The target was a bacterial ParB/Sulfiredoxin domain-containing protein.

Target sequence: MPVIDLAWHLDLPFWANGGKPFKVRPSAVAADRSRYPAQWERTMAADLRFALHARTRSTGQVVILDGIHRLLKASILGWPTVNVRLLTEADLDDIAIAAPR

Starting binder sequence: ERFLRLIENRARQFEKIYPGVTASRSVREVDDNGEVEITISLTFPKGGEIIQISSEFRTPKGDAVLAFDDKLNYLRNVYLYFLER

A model of the two together, with the target as the first chain:
């Protein structure tokens, strides 16, 4: 799957800063590795052999569920594509368990 | 342990951002190698039911907070799917 079609995820504030979740964009980590050394280290340790997990919206847009570090690594390395596994509605429903009342 | 306090705080912050979701975690030590097994669960109402989604993973204690953050992001993305549906 083309990295360019997924790259919009890298501008979303997925990562924590100072104990506050959802504050740091992956693109900010790539732009200043010295400011975010732990996230940089995790990104460069990511294994691009493993497919990202994603789903497709009704609009056709592909949304990542898991694999933001792999996507960022691929972008840094200039890879044109990444491996993506698209989860179906059945796959996602199987993740959920109805809690007993 | 310091990481136990930090991941508990992550769960409490998540609940403030997403009212109506209960975020819980459990931690189990895995041997003497300084690894832990962590389970994160999100529990929320949907269509008259109470739904739970979970992620279970192993990590060295020194990486536990960042691994917790990664799996919490994954569960958030799954939760948002259920909201859209």
């Amino acid at each position: 799957m083309p990295v360019i079609d997924l790259a919009w995820h890298l501008d979303l504030p997925f990562w924590a800063n100072g104990g506050k979740p959802f504050k740091v964009r992956p693109s900010a980590v790539a732009a200043d590795r010295s400011r975010y050394p732990a996230q940089w280290e995790r990104t460069m340790a990511a294994d691009l052999r493993f497919a990202l997990h994603a789903r497709t919206r009704s609009t056709g847009q592909v949304v990542i569920l898991d694999g933001i570090h792999r996507l960022l690594k691929a972008s840094i390395l200039g890879w044109p594509t990444v491996n993506v596994r698209l989860l179906t509605e059945a796959d996602l429903d199987d993740i959920a368990i109805a809690a007993p009342r | 342990e310091r990481f136990l306090r930090l991941i508990e705080n992550r769960a409490r912050q998540f609940e403030k951002i997403y009212p109506g979701v209960t975020a819980s975690r459990s931690v189990r030590e895995v041997d003497d190698n300084g690894e832990v097994e962590i389970t994160i669960s999100l529990t929320f109402p949907k269509g008259g039911e109470i739904i739970q989604i979970s992620s279970e993973f192993r990590t060295p204690k020194g990486d536990a907070v960042l691994a917790f953050d990664d799996k919490l992001n994954y569960l958030r993305n799954v939760y948002l799917y259920f909201l859209e549906r």

Every structure and binding outcome here was predicted by computation, and none was measured.

## Candidate 1

The starting binder, which served as the first template, received the swaps I50V, A67E and E84Q. On its third strand, I50 had lain against target A99, with their backbones hydrogen bonded. On its second helix, A67 had grazed target R42, and E84 had formed salt bridges with target R55 and R57.

The candidate came out far behind in the prediction, with no reliable placement on the target. Removing the charge that paired with those arginines was one plausible cause, though either other swap could have contributed.

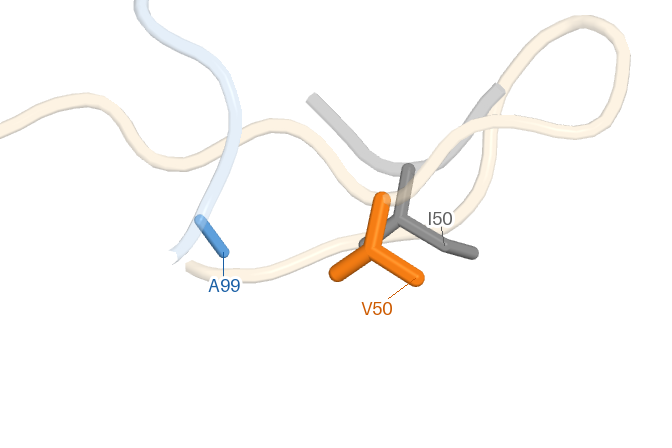
I50V beside target A99, with the old side chain in gray, the new one in orange and the target in blue. The close-ups each come from a single predicted structure, whose polar contacts are dashed; the text counts only contacts that most of the models share.

## Candidate 2

This candidate combined I51T, D63E, L66I and D70H. Strand residue I51 had brushed target A96 and I97. On the second helix, D63 and D70 had salt-bridged to target R42, while L66 rested against target A38 and R42.

The modelled interaction got much weaker, and no trustworthy complex emerged. Three swaps disturbed the surroundings of R42 at once, and histidine would be a poor substitute for an acid beside arginine.

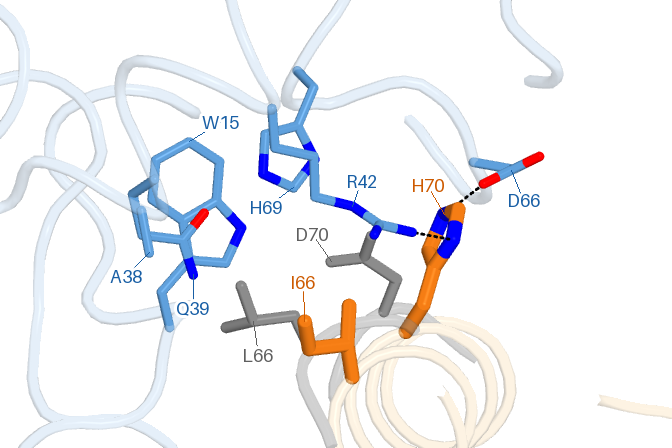
D70H and L66I near target A38, Q39, R42 and H69.

## Candidate 3

I50M and I51L changed neighbors on the third strand, where I50 had paired with target A99 and I51 had only skimmed target A96 and I97.

The pair was expected to help greatly, and this became the template. M50 kept the backbone bond and reached target R101, while L51 settled against A96. Side chains without a branch next to the backbone may have fitted this stretch better, although the two swaps were not tested apart.

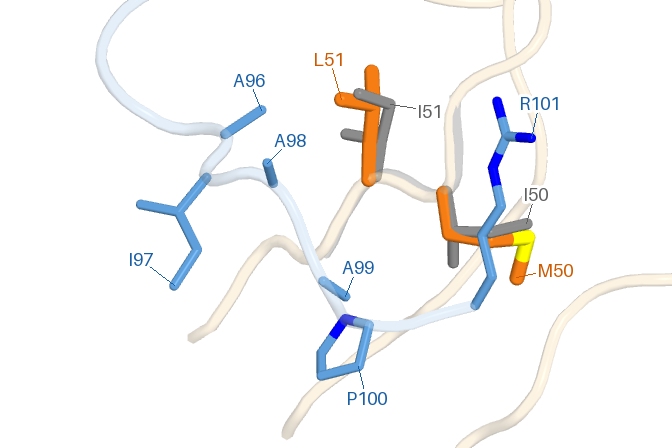
I50M and I51L along target residues A96 to R101.

## Candidate 4

The swaps were Q13E, Q52R and R85Q. In the first helix, Q13 had touched target P21. Strand residue Q52 had shared a backbone hydrogen bond with target I97, and the terminal R85 had salt-bridged to target D93.

This candidate came out ahead in the prediction and replaced the template. E13 stayed on P21, and R52 kept the backbone bond while laying its long side chain against target A99. Q85 lost the salt bridge and only grazed target E89. The added strand contact may have helped, but no swap could be credited alone.

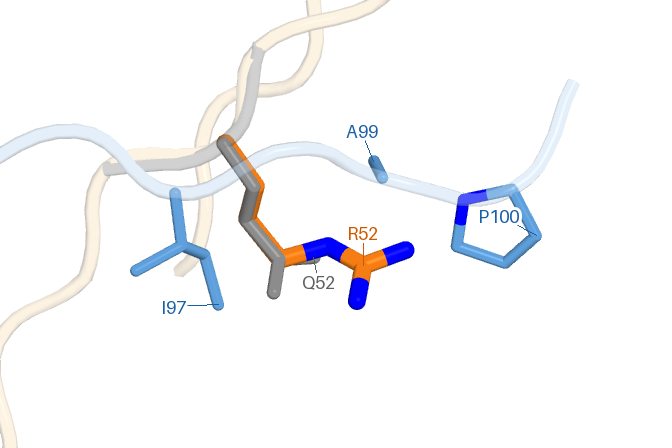
Q52R beside target I97, A99 and P100.

## Candidate 5

T22K altered a first-strand residue with no lasting target contact. Y81A truncated a second-helix tyrosine that had touched target R55, E89 and L92 and hydrogen bonded to target D93.

Predicted binding was about unchanged, so the template stayed. K22 remained off the interface, A81 retained only R55, and binder F82 picked up L92. The tyrosine seemed dispensable despite its broad contacts, perhaps because its neighbor partly covered for it.

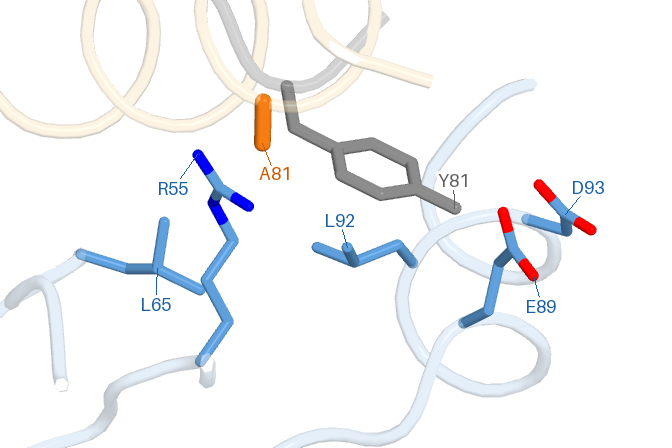
Y81A with target R55, E89, L92 and D93.

## Candidate 6

I17M, L66E, A67Q and R76E were made together. Binder I17 and R76 had both leaned on target F22, while L66 had lain against target R42 and A67 had just reached it.

The set was expected to hurt badly, and the binder could not be placed with confidence. Both patches had been altered, so the cause was uncertain. Arginine can lie favorably against an aromatic ring, and glutamate would serve F22 poorly in that role.

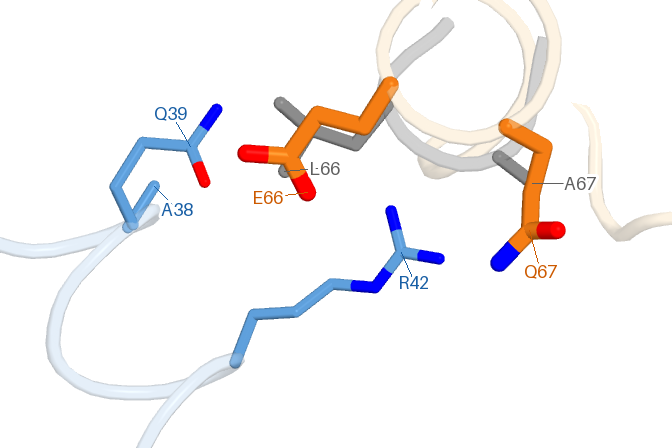
L66E and A67Q near target A38, Q39 and R42.

## Candidate 7

D63W and R76I both fell on the second helix, replacing an acid paired with target R42 and an arginine resting on target F22.

The modelled interaction got far weaker. W63 spread over target E41, R42 and A45 without a salt bridge. I76 still touched F22, but binder F14 and N73 lost it, and binder R10 left target G19. The bulky tryptophan or the shorter residue at 76 may have shifted how the helices sat.

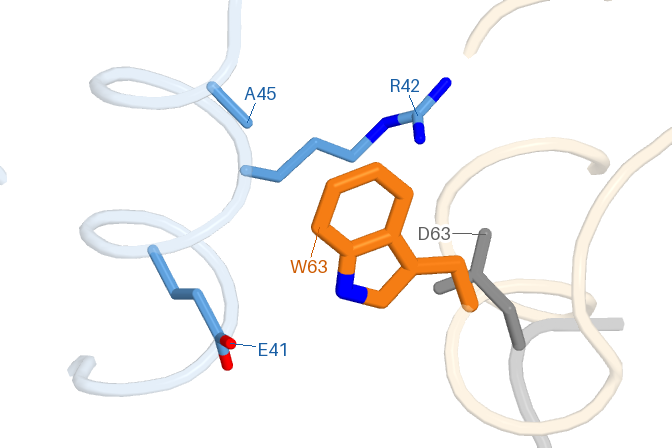
D63W against target E41, R42 and A45.

## Candidate 8

E13D shortened the binder side chain that touched target P21, and R76L replaced the arginine on target F22.

In the prediction, the candidate fell far behind the template. D13 had no lasting contact, and although L76 still met F22, binder E84 lost its salt bridge to target R57. Aspartate was probably too short to reach P21. This was also another large setback involving R76, suggesting that a plain hydrophobic side chain could not replace it.

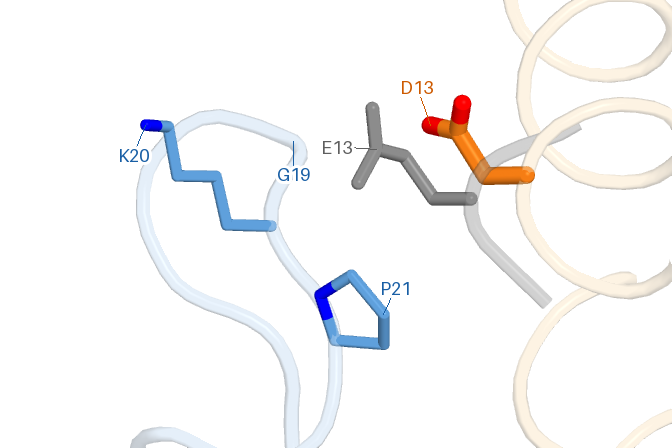
E13D near target G19, K20 and P21.

## Candidate 9

R10E and I17T changed first-helix residues that had touched target G19 and F22, respectively. L51R and R52D changed strand residues, the first against target A96 and the second against target A99 and backbone-bonded to I97.

The candidate came out level in the prediction and was not kept. E10 made a backbone hydrogen bond with G19 and touched target P21, T17 stayed on F22, and R51 bonded to the backbone of A96. D52 preserved both contacts despite the reversed charge, suggesting that backbone pairing mattered more than charge there.

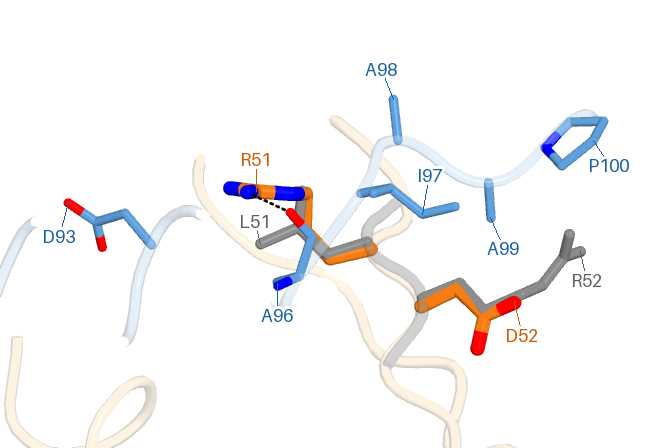
R52D and L51R along target residues A96 to P100.

## Candidate 10

F14Y added a hydroxyl to the binder ring that lay against target F22, while D63T removed an acid paired with target R42.

These swaps were expected to hurt, and the template stayed. Y14 still touched F22, but T63 made no lasting contact. The lost salt bridge was an incomplete explanation, since candidate 9 had lost it without a net penalty. The hydroxyl may also have been unwelcome in a nonpolar cluster.

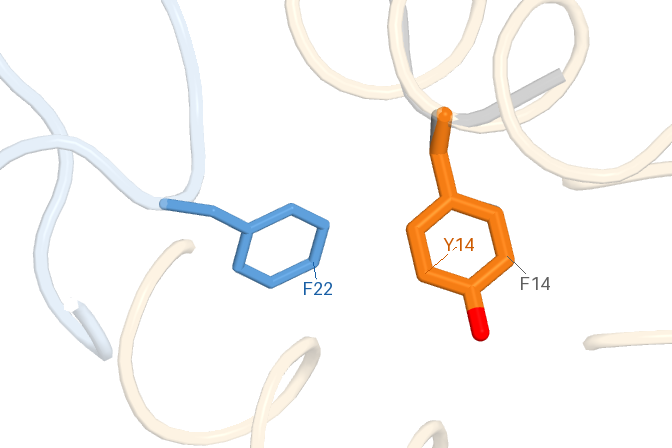
Binder swap F14Y beside target F22.

## Candidate 11

This candidate carried R10L, N73V, Y81A and F82I. R10 had touched target G19, and N73 had touched target F22 and hydrogen bonded to the backbone of target F14. Y81 had contacted target R55, E89, L92 and D93, while F82 had rested on target D93 and A96.

The modelled interaction got stronger, and all four swaps entered the template. L10 covered target G19, K20 and P21, and V73 sat against target F14. A81 kept only R55, I82 grazed L92 and A96, and binder D63 lost its salt bridge. Since Y81A had looked neutral in candidate 5, better nonpolar contact from L10 and V73 was a reasonable but unproven explanation.

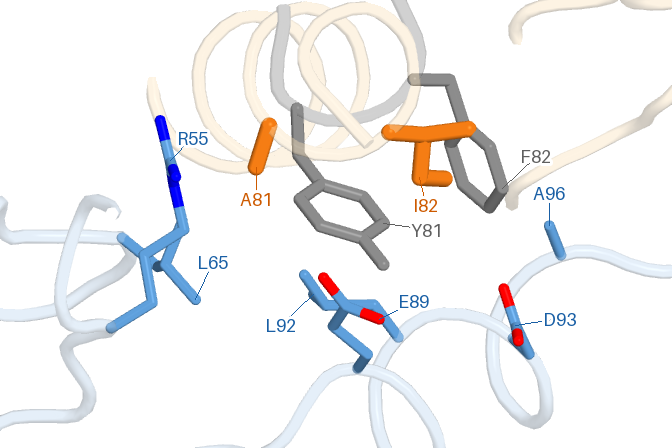
Y81A and F82I near target R55, L92, D93 and A96.

## Candidate 12

V30L, in a binder loop, and Y79M, in the second helix, replaced residues with no persistent target contact.

The prediction hardly moved, and neither swap was kept. Both new side chains stayed off the interface, which probably explained the result. New contacts from binder V78 to target L65 and I95 brought no evident gain.

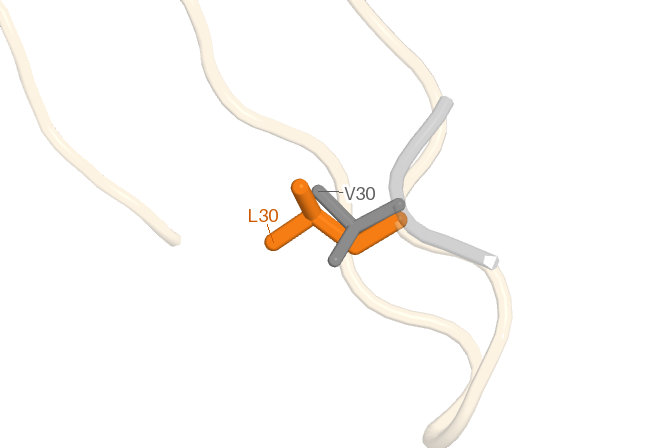
V30L, with no target residue close enough to be drawn.

## Candidate 13

The swaps were I7M, T43D and Y74V. First-helix I7 had made no lasting contact, second-strand T43 had brushed target A99, and second-helix Y74 had rested against target D66.

They were expected neither to help nor to hurt, leaving the template in place. Each new residue repeated its predecessor's contact pattern. With valine still reaching D66, the aromatic ring at 74 appeared unnecessary.

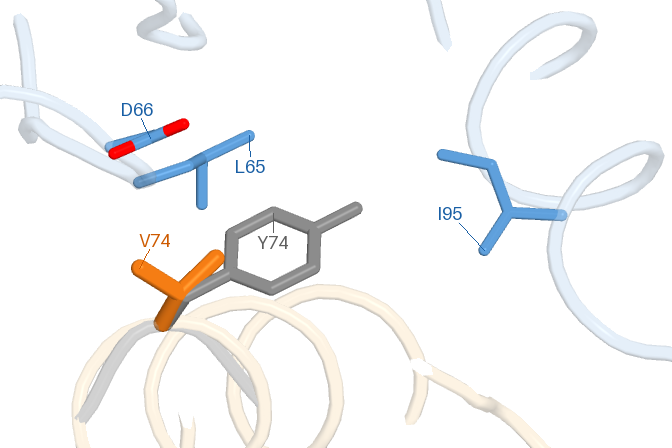
Y74V with target L65, D66 and I95.

## Candidate 14

L51I and Q85R restored two starting residues. In the template, L51 had lain on target A96, and Q85 had touched target E89 and L92 and hydrogen bonded to target D93.

The modelled interaction held about steady, and the template stayed. I51 kept A96, while R85 formed salt bridges with E89 and D93. Such pairs may be worth little at a chain end open to water. The result also hinted that I50M had been the more useful swap in candidate 3.

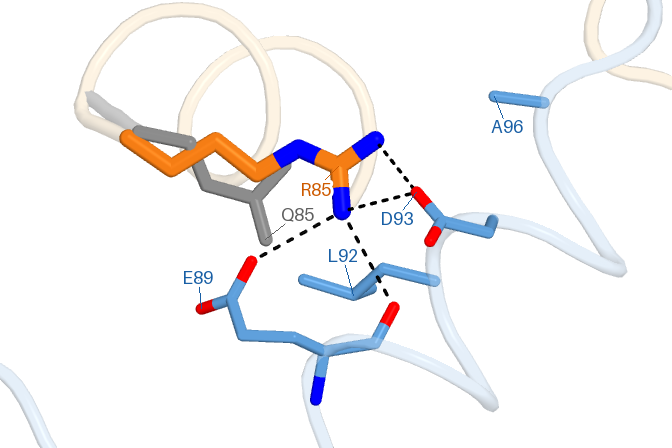
Q85R beside target E89, L92 and D93.

## Candidate 15

T43I, L51V, A67P and D69V were combined. T43 had grazed target A99, L51 had rested on target A96, and A67 had grazed target R42. Second-helix D69 had touched target W15 and A16 and hydrogen bonded to the A16 backbone.

This candidate came out behind in the prediction. I43 still grazed A99, V51 only skimmed its neighbors, and P67 met R42. V69 kept W15 and A16 but could not make the hydrogen bond. That loss, the looser strand contact or a helix strained by proline could each have contributed.

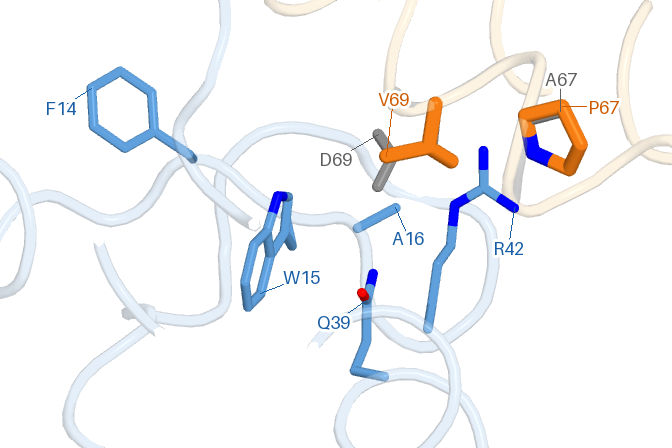
D69V and A67P near target W15, A16 and R42.

## Candidate 16

E13R, L66T and N77Q touched both binder helices. E13 had lain along target K20 and P21, and L66 against target A38, Q39 and R42. N77 had touched target L65 and hydrogen bonded to its backbone.

No clear change was predicted, so the swaps were dropped. R13 added target G19 despite placing a positive charge near K20, suggesting that length mattered more than charge at 13. T66 kept A38 and R42. Q77 stayed against L65, reached target F14 and bonded to the backbone of target I64 instead.

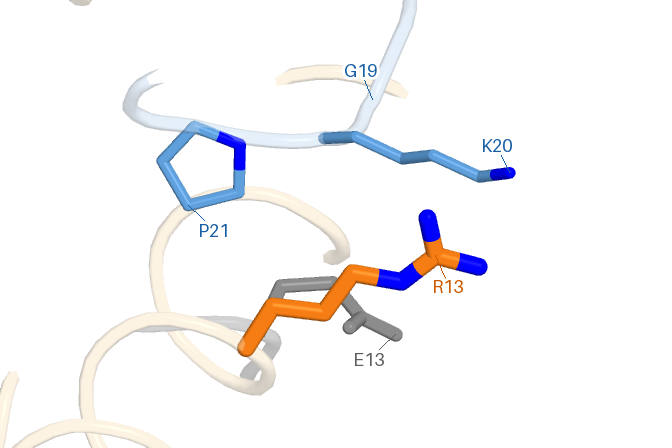
E13R with target G19, K20 and P21.

## Candidate 17

I53V and S55R changed the binder's third strand, where I53 had touched target I95 and A96 and S55 had made no lasting contact. Y74T replaced the ring against target D66.

The candidate ran about even with the template in the prediction and was set aside. V53 kept both contacts, binder R55 stayed off the interface, and T74 added a hydrogen bond to D66. That bond may have merely replaced bonds to water.

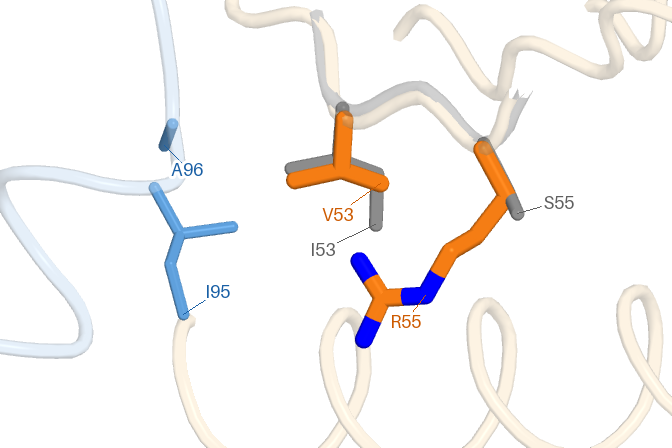
I53V and S55R near target I95 and A96.

## Candidate 18

M50Y and I53L also lay on the third strand. M50 had touched target A99 and R101 and paired with the A99 backbone, while I53 had rested on target I95 and A96.

The modelled interaction was neither clearly stronger nor weaker, and the template stood. Y50 and L53 reproduced those contacts, suggesting that 50 accepted different large side chains and 53 different aliphatic ones.

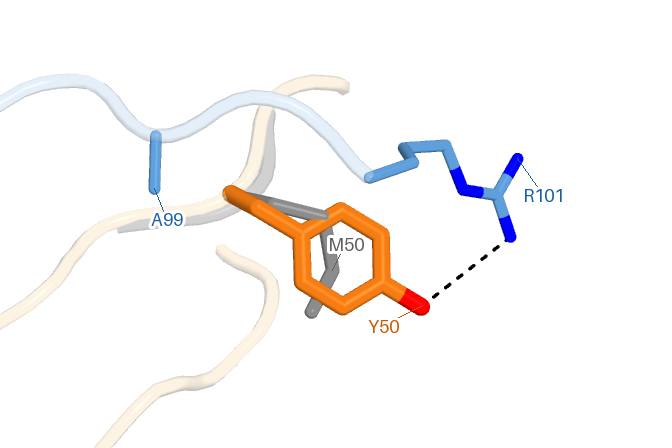
M50Y beside target A99 and R101.

## What the predictions favored

The best design was candidate 11, which came out far ahead of the start in the prediction, with a confidently modelled interface. It carried R10L, Q13E, I50M, I51L, Q52R, N73V, Y81A, F82I and R85Q.

Final binder sequence: ERFLRLIENLAREFEKIYPGVTASRSVREVDDNGEVEITISLTFPKGGEMLRISSEFRTPKGDAVLAFDDKLVYLRNVYLAILEQ

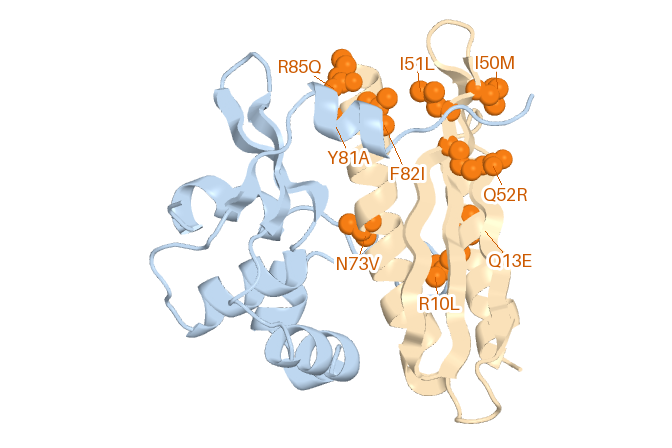
The final complex, with the target in pale blue, the binder in pale orange and side chains changed from the start as orange spheres.

The predictions favored a binder strand paired with the target's tail, through backbone bonds from 50 to A99 and from 52 to I97. Position 50 suited a large side chain reaching target R101, such as methionine or tyrosine. Leucine or isoleucine served at 51, a range of aliphatic residues at 53, and either charge at 52.

At the target loop from F14 to F22, they favored nonpolar contact from binder L10 and V73, a long side chain at 13, and binder F14, I17 and R76 around target F22. Along the second helix, the favored design kept acids: D69 at the target A16 backbone, D70 at target R42 and E84 at target R55 and R57. An amide at 77 bonded to the target backbone at I64 or L65. Positions 74, 81 and 85 were permissive, and added polar bonds at 74 or 85 brought no predicted gain.

Every candidate that replaced binder R76, D63 or A67 came out behind in the prediction, as did those that shortened 13, 50 or 51 or removed the acid at 69, 70 or 84. Each carried other swaps too, so these were changes to avoid provisionally, with no single cause established.